Client: What chemical problem does this site pose for an antibody?

Consultant: The target is the PRC barrel domain of ribosome maturation factor RimM from Carboxydothermus hydrogenoformans. The site mixes exposed nonpolar side chains with polar strand and loop atoms, so a binder has to cover greasy surface while replacing the hydrogen bonds of any water it displaces. All the structures and binding effects we discuss are inferred by computation, not observed.

Client: The target sequence is: ENEFYLFQLKGLTVYDLNYQKIGVVRTVLKNPANDLLVIDTIHDKELLLPFIKVFVKEVNLPEGFIKVELLPGM

The starting Fv is: VH: QVQLQESGPGLVKPSETLSVTCTVSGGSSSRTIEQWGWIRQPPGKGLEWIGSIFNYGIPNYNPSLKSRVTISVDTSKNQFSLKLSSVTAADTAVYYCARITLVIDYEEDATATEITDHWGQGTLVTVSS VL: DIQMTQSPSTLSASVGDSVTITCRASQSIDSYLAWYQQKPGKAPKLLIYKASTLQSGVPSRFSGSGSGTEFTLTISSLQPDDFATYYCQQNYDGTYTFGQGTKLEIK

Co-folded model of the target and the binder:
């Protein structure tokens, strides 16, 4: 199973596909349809990102990061 | 303020495909995750959710209609569309497009819920010979 | 598939009355329920979400309660403007099922 407890995702560093830092997961919002990552970005903005395979490409708990692919303009 | 406007054929023959387009105006941001829905209402009857689509292209359909429904988004035109195949008289209805918006509930374990907070005016589509 | 059943189908009341409309889900939907008002010839308007939270701009005479499988919409001190049809909707599992509606007629 590729299930993650939501508390495990807090504090992970968020990278794009080229390992450029996007930000850090501040918390996770529970939503029956899709849970949402709340990311504090490196530009001091808040990004809400659905925790789904469209966006989340890798979760690496041992190394403390999550790799994502954002839509243009996100 | 977001605004939604349906456009469609008015009349569709049985067994053909019903097609309605929703044009979105009023400043939605591509940086925001958006979900767009289709709801219909036969004259004098209740509301029926048809399906929805996220701006990133993933649809979610009413299981009872799923085999006949396609919803698509065209971000370059600020439009999303409904196609319903093999129509019968039972598909005669006012068709609404709508925005589905995420609201954060601070009263509990930081949760989010979805609401349908903006609706188009609706367009009647009649299925008749 | 989650089915939503409203009762009554039609309700008659006088200005100043208080009325209650009931919505039942075929399985637990926690508190993921919304209420809508629809006037003739108009699109529905959101009144209440998450069972009991009042949407901005909606008069406080509207209130919602319930969780699990049974929910109520209460309208206190009915006004002429409250003549409409009311719908519940679950938003628990992404399928957004509506109840069949309750028509409120003002005597």
């Amino acid at each position: 199973e590729n299930e993650f407890y939501l508390f495990q995702l807090k504090g992970l560093t968020v990278y794009d596909l080229n390992y450029q830092k996007i930000g850090v997961v501040r918390t996770v919002l529970k939503n029956p349809a899709n849970d949402l990552l709340v990311i504090d970005t490196i530009h001091d903005k808040e990004l809400l990102l659905p925790f789904i395979k469209v966006f989340v490409k890798e979760v690496n708990l041992p190394e403390g990061f999550i790799k994502v692919e954002l839509l243009p303009g996100m | 303020q977001v605004q939604l406007q349906e456009s469609g054929p008015g009349l569709v023959k049985p067994s053909e495909t019903l097609s309605v387009t929703c044009t979105v105006s009023g400043g939605s941001s591509s940086r925001t995750i958006e979900q767009w829905g289709w709801i219909r209402q036969p004259p004098g009857k209740g509301l029926e959710w048809i399906g929805s689509i996220f701006n990133y292209g993933i649809p979610n359909y009413n299981p009872s209609l799923k085999s006949r429904v396609t919803i698509s988004v065209d971000t370059s035109k600020n439009q999303f569309s409904l196609k319903l195949s093999s129509v019968t008289a039972a598909d005669t209805a006012v068709y609404y497009c709508a925005r589905i918006t995420l609201v954060i509930d601070y009263e509990e374990d930081a949760t989010a819920t979805e609401i349908t907070d903006h609706w188009g005016q609706g367009t009647l589509v009649t299925v008749s010979s | 598939d989650i089915q939503m059943t409203q009762s009554p189908s039609t309700l008659s009341a006088s200005v100043g009355d208080s009325v209650t409309i009931t919505c039942r889900a075929s399985q637990s939907i926690d508190s993921y329920l919304a209420w809508y008002q629809q006037k003739p010839g108009k699109a529905p308007k959101l009144l209440i979400y998450k069972a009991s939270t009042l949407q901005s701009g909606v008069p406080s005479r509207f209130s919602g309660s319930g969780s699990g499988t049974e929910f109520t919409l209460t309208i206190s001190s009915l006004q002429p403007d409250d003549f409409a049809t009311y719908y519940c909707q679950q938003n628990y599992d992404g399928t957004y099922t509506f109840g069949q509606g309750t028509k409120l007629e003002i005597k």

Numbering runs sequentially along each chain, and this Fv is our first template, the design to beat. The first candidate pairs VH Y56→D with VH I104→T. Y56 rests on target I52, F55 and L71, and I104 on target L29 and L48. Is it a poorer binder?

Consultant: No, it is predicted to be equivalent, and the template stays. D56 keeps only L71, while T104 keeps both leucines. The pose shifts: VH R31 gains a salt bridge to target E46 and a backbone hydrogen bond to L48, which VH T32 now touches too. These gains may offset the lost ring.

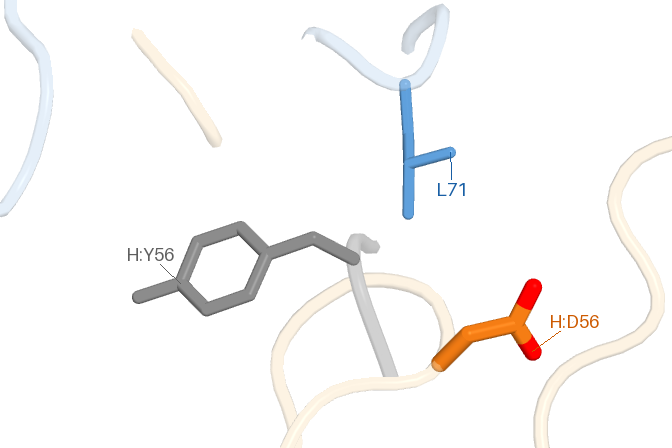
VH Y56→D near target L71, with the old binder laid onto the new pose; in close-ups the old side chain is gray, the new one orange and target residues blue. Here and below, any dashes link polar atoms that lie close in one sampled model; the description keeps to bonds found in a majority of the models.

Client: Assess whether VH Y56→L alone, at that same nonpolar patch, damages binding.

Consultant: It does; predicted binding suffers. No reliable pose emerges, so contacts cannot explain it, but being hydrophobic is apparently not enough here.

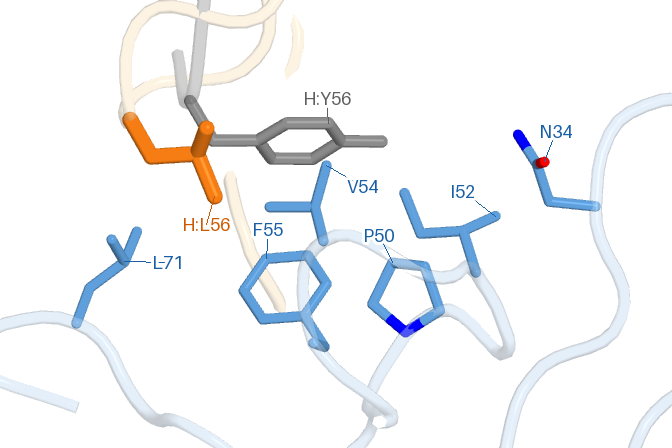
VH Y56→L with target N34, P50, I52, V54, F55 and L71.

Client: Next come VH I33→W and VH I104→V. I33 touches target P50, F55 and M74, and I104 touches L29 and L48. Is this a stronger binder?

Consultant: Yes, it is predicted to be stronger, and it becomes the template. W33 takes over L48, while V104 keeps only L29. VH Y106 now meets target T27, and the VH A112 backbone gains a hydrogen bond to target N31. The large ring and shorter neighbor may fit together better, though neither can be credited separately.

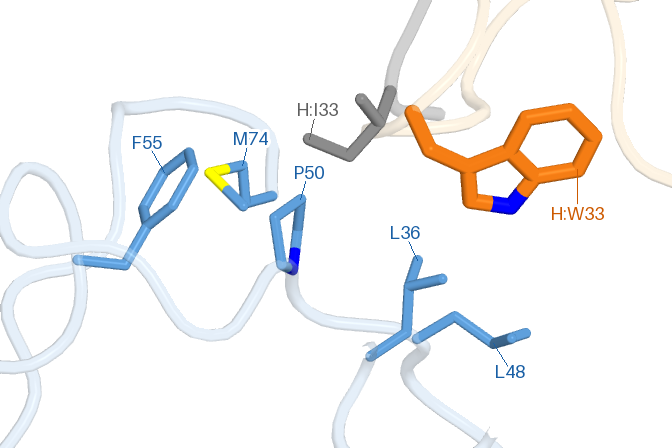
VH I33→W with target L36, L48, P50, F55 and M74.

Client: VH T111 only grazes target L29 and K30. Is T111→S a poorer binder?

Consultant: No, it is modelled as equivalent and is not kept. Serine lies against K30, so threonine's methyl seems dispensable.

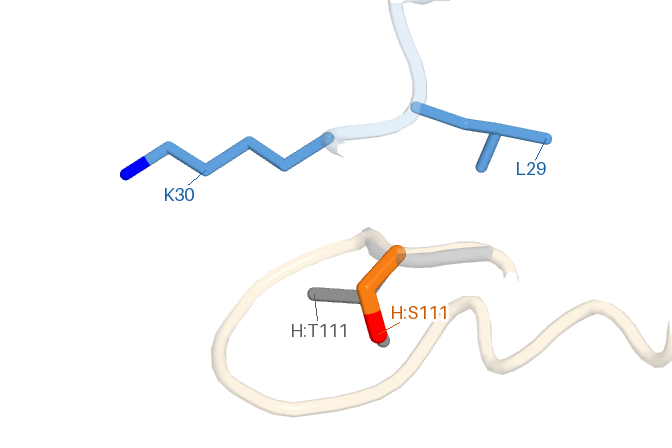
VH T111→S with target L29 and K30.

Client: In this template, VH Y56 covers target P50, F55 and L71, while VH A110 touches target L29 and bonds backbone to backbone with K30. Do Y56→R and A110→S together damage binding?

Consultant: They do; computed binding suffers. R56 trades its packing for a hydrogen bond to the target P72 backbone, and S110 keeps the K30 bond but leaves L29. VH F54 and I58 gain contacts on the vacated patch, apparently not enough. Either more polar side chain could be responsible.

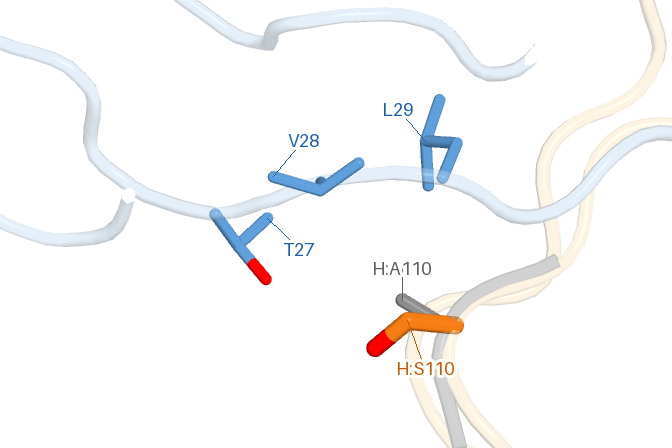
VH A110→S with target T27, V28 and L29.

Client: VL Y32 sits against target P32. Is Y32→W a stronger binder?

Consultant: No, it is expected to bind about as well, so tyrosine stays. Tryptophan meets the same proline, and the larger ring finds no additional partner.

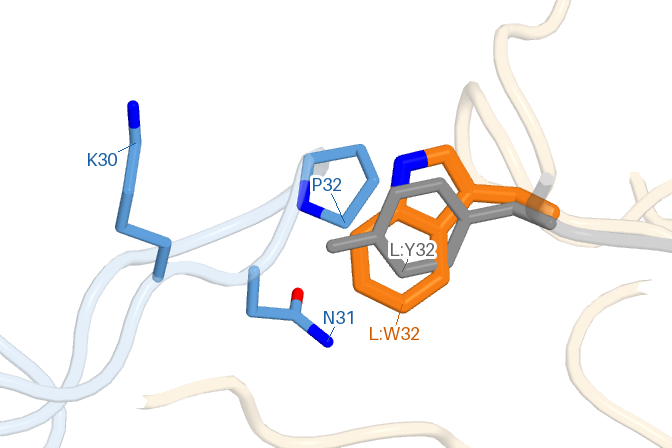
VL Y32→W with target K30, N31 and P32.

Client: VH E114 just brushes target N31. Is E114→D poorer?

Consultant: No, it is equivalent in the prediction, and E114 stays. Aspartate is just as peripheral, which probably makes the acid's length unimportant.

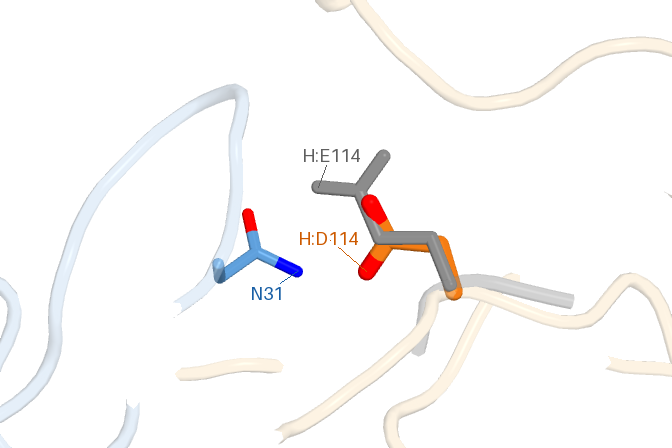
VH E114→D with target N31.

Client: VH A112 touches target L29, and its backbone hydrogen-bonds to the K30 backbone and to N31. Assess whether A112→Y damages binding.

Consultant: It doesn't; predicted binding improves, and this is the new template. Tyrosine keeps both bonds, packs against L29, K30, N31 and L36, and adds a hydrogen bond to the target N34 backbone. VH T111 also settles onto K30. A ring with a polar tip seems to suit this mixed surface, outweighing the contacts that VH I58, L102 and Y106 lose with target V54, L36 and T27.

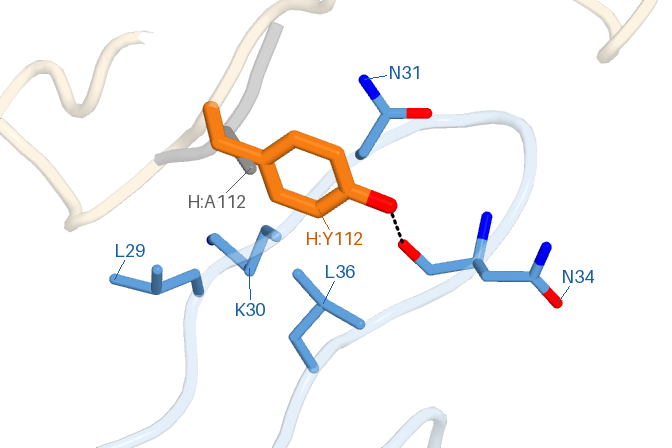
VH A112→Y with target L29, K30, N31, N34 and L36.

Client: VH D109 packs against target K30 and forms a salt bridge with it. Is D109→I stronger?

Consultant: No, it is predicted to bind about as well and is not adopted. Isoleucine keeps the packing without the charge. The salt bridge may be worth little because water competes for both partners.

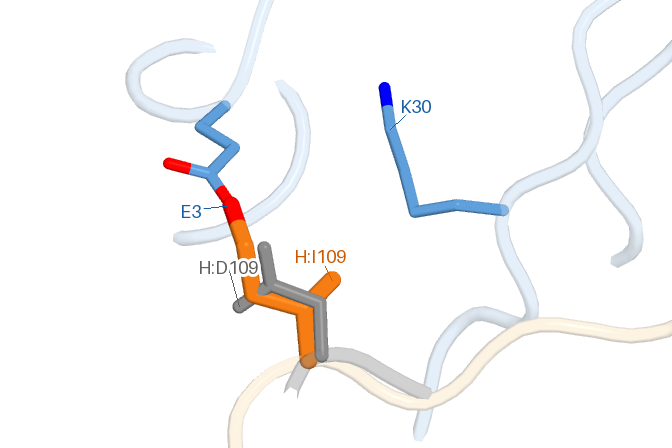
VH D109→I with target E3 and K30.

Client: VL Y92 also leans on target P32. Is Y92→F a poorer binder?

Consultant: No, the model makes it equivalent, and the template stands. Phenylalanine preserves the proline contact, suggesting that the hydroxyl contributes little.

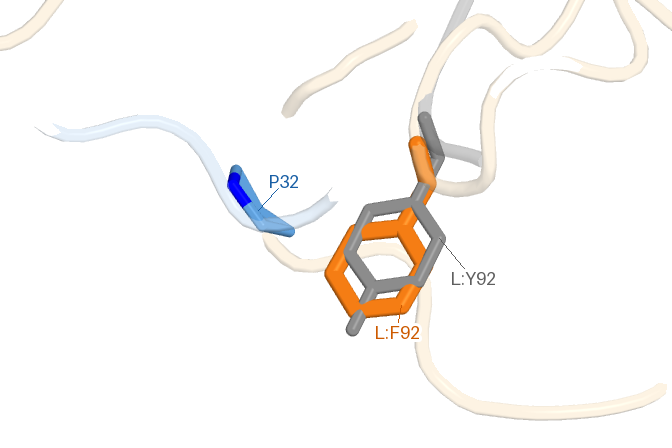
VL Y92→F with target P32.

Client: VH Y112 spans target L29, K30, N31 and L36, with hydrogen bonds to K30, N31 and N34. Does Y112→D damage binding?

Consultant: It does; predicted binding suffers badly, and no dependable pose remains. Plausibly, a short acid cannot cover the leucines and is costly to bury beside them.

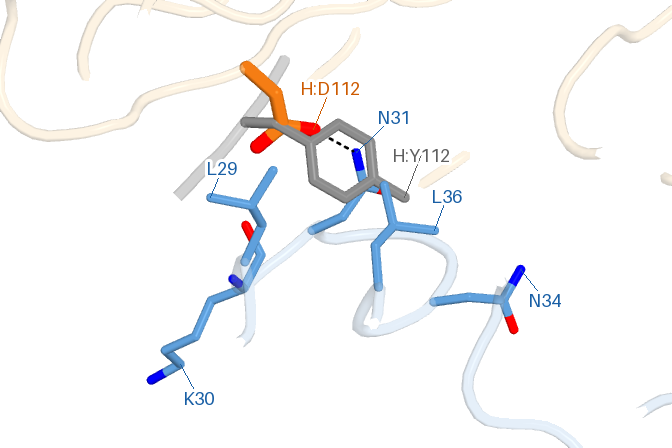
VH Y112→D with target L29, K30, N31, N34 and L36.

Client: Now VH Y112→S at that same spot, plus VH Y56→D, where the tyrosine currently touches target F55 and M74. Is this stronger?

Consultant: No, it is computed to be far weaker, again without a trustworthy pose. Two rings go at once, so their shares of the loss are unknown.

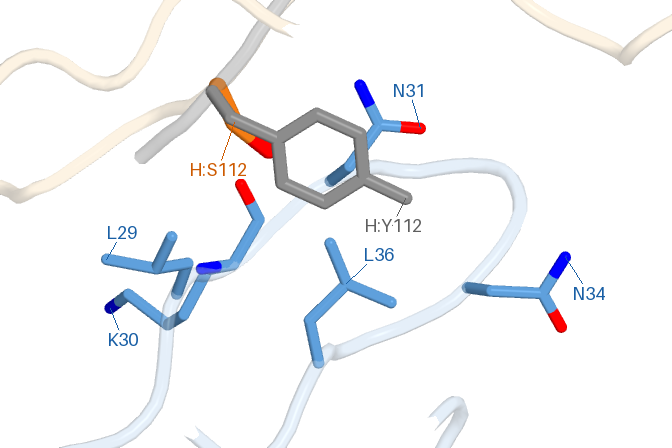
VH Y112→S with target L29, K30, N31, N34 and L36, the variant laid onto the earlier design's pose.

Client: Suppose VH Y112→S comes instead with VH R31→K, where the arginine has no lasting target contact. Is that poorer than the template?

Consultant: Yes, far poorer by prediction. K31 makes no steady contact either. S112 hydrogen-bonds to target K30 and N31 but loses the ring's packing and the N34 bond, while VH L102 and Y106 pick up contacts with target L36, T27 and L29. The missing ring is the likelier cause, although this pair does not isolate it.

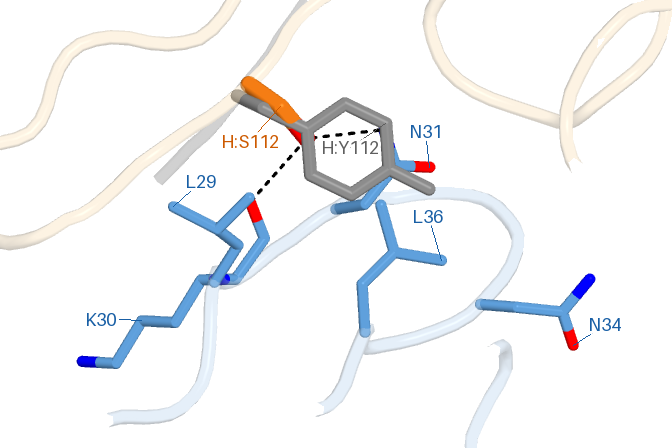
VH Y112→S with target L29, K30, N31, N34 and L36.

Client: VH A110 now contacts the target only through its backbone bond with K30. Assess whether A110→P damages binding.

Consultant: It doesn't; modelled binding improves, and this becomes the template. The bond survives, which fits, since proline lacks an amide hydrogen but still offers a carbonyl. No contact is added, and the VH D109 salt bridge disappears, so contacts don't explain the gain. Proline may stiffen CDR-H3 in its bound shape.

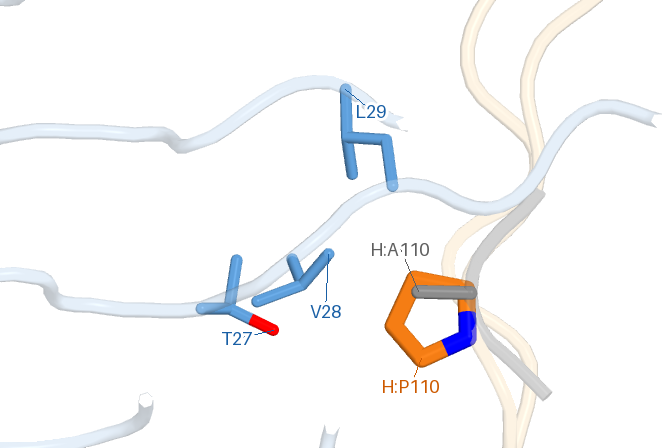
VH A110→P with target T27, V28 and L29.

Client: VH W33 lies on target L48. Is W33→Y a stronger binder?

Consultant: No, it is predicted to bind about as well, and tryptophan stays. Tyrosine touches both L48 and L36, so either ring seems able to cover this spot.

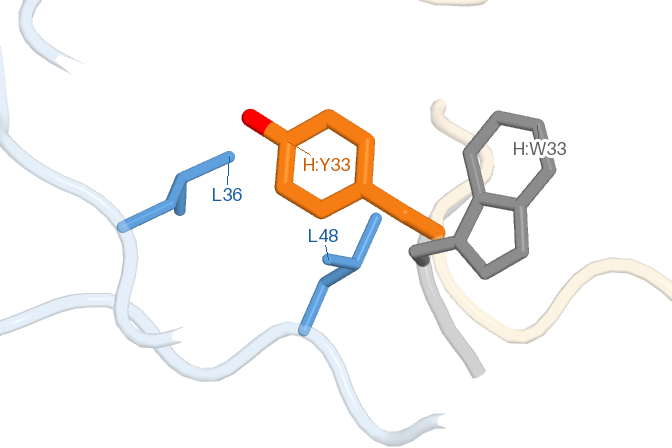
VH W33→Y with target L36 and L48.

Client: VH T32 skims target G73 and M74, and VH T111 rests on target K30. Is T32→Q with T111→S poorer?

Consultant: No, the pair is computed to be equivalent and is not carried forward. Q32 reaches target L47 and M74, S111 stays on K30, and VH Y106 gains target L29. More contacts do not necessarily mean a better prediction.

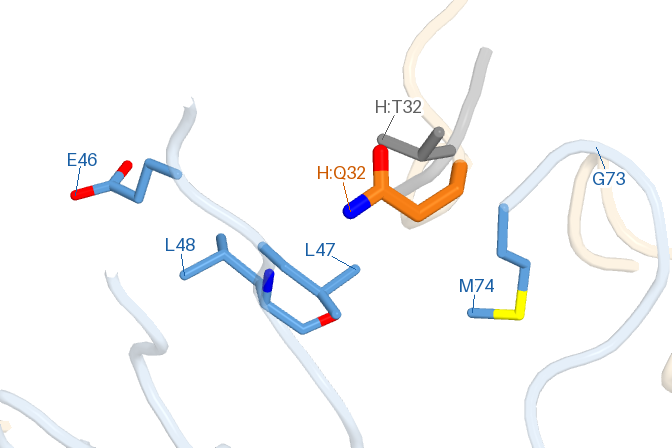
VH T32→Q with target E46, L47, L48, G73 and M74.

Client: VH T113 hardly reaches target N31, and VL Y32 is against target P32. Do T113→I and Y32→R together damage binding?

Consultant: They do; predicted binding suffers. I113 has no steady contact, R32 still meets P32, and VH T111 swaps its packing on target K30 for a hydrogen bond to that residue's backbone. Arginine may cover proline less well than a ring does, but the isoleucine could equally be disturbing its loop.

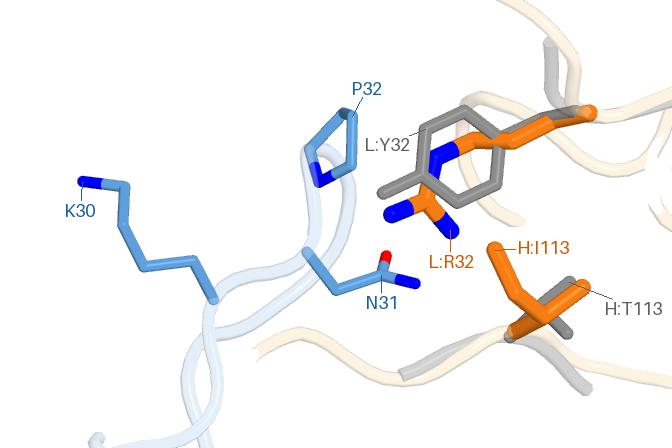
VL Y32→R and VH T113→I with target K30, N31 and P32.

Client: VL S31 makes no persistent contact with the target. Is S31→D stronger?

Consultant: No, it is expected to bind about as well, and serine stays. Aspartate finds no partner either, probably being too distant to matter.

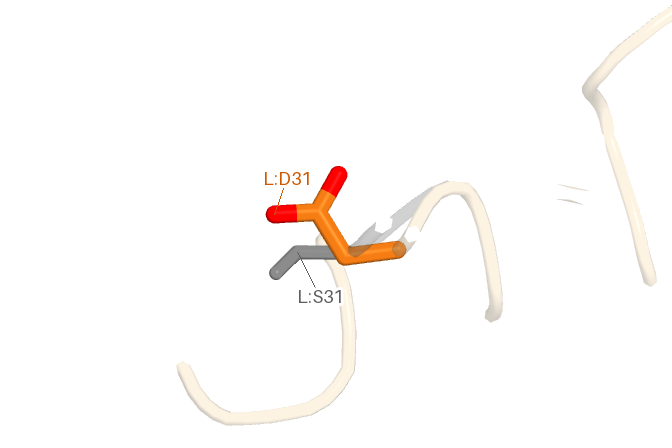
VL S31→D, with no target residue close enough to be drawn.

Client: Which design comes out best overall?

Consultant: The one carrying VH I33→W, I104→V, A110→P and A112→Y, with VL unchanged. It is predicted to bind far better than the start, with a confidently modelled interface. Its sequence is: VH: QVQLQESGPGLVKPSETLSVTCTVSGGSSSRTWEQWGWIRQPPGKGLEWIGSIFNYGIPNYNPSLKSRVTISVDTSKNQFSLKLSSVTAADTAVYYCARITLVVDYEEDPTYTEITDHWGQGTLVTVSS VL: DIQMTQSPSTLSASVGDSVTITCRASQSIDSYLAWYQQKPGKAPKLLIYKASTLQSGVPSRFSGSGSGTEFTLTISSLQPDDFATYYCQQNYDGTYTFGQGTKLEIK

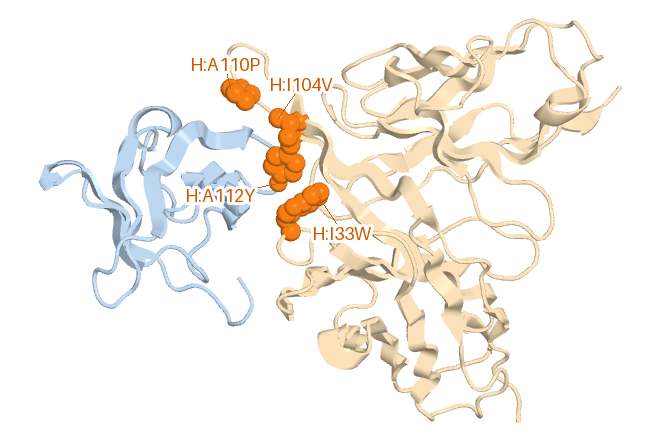
The whole final complex, with the target pale blue, the binder pale orange and side chains that differ from the start as orange spheres.

Client: So what does this target want from a binder?

Consultant: The predictions favor a CDR-H3 that pairs with the target backbone at K30 through VH 110 and 112. They favor proline at 110 and, at 112, a tyrosine that covers target L29 and L36 while hydrogen-bonding to the N34 backbone.

Around that anchor, they favor nonpolar cover. Tryptophan or tyrosine at VH 33 joins VH L102 on target L48, and VH V104 meets L29. VH Y56 and I58 cover the patch of target F55, L71 and M74, while aromatic rings at VL 32 and 92 rest on target P32. VH 109, 111 and 114 and VL 31 tolerate the substitutions tried, without predicted gain.

Above all, the predictions argue against small polar or acidic residues at VH 112. They also discourage leucine at VH 56 and, less certainly because each came with another mutation, arginine at VH 56 or VL 32.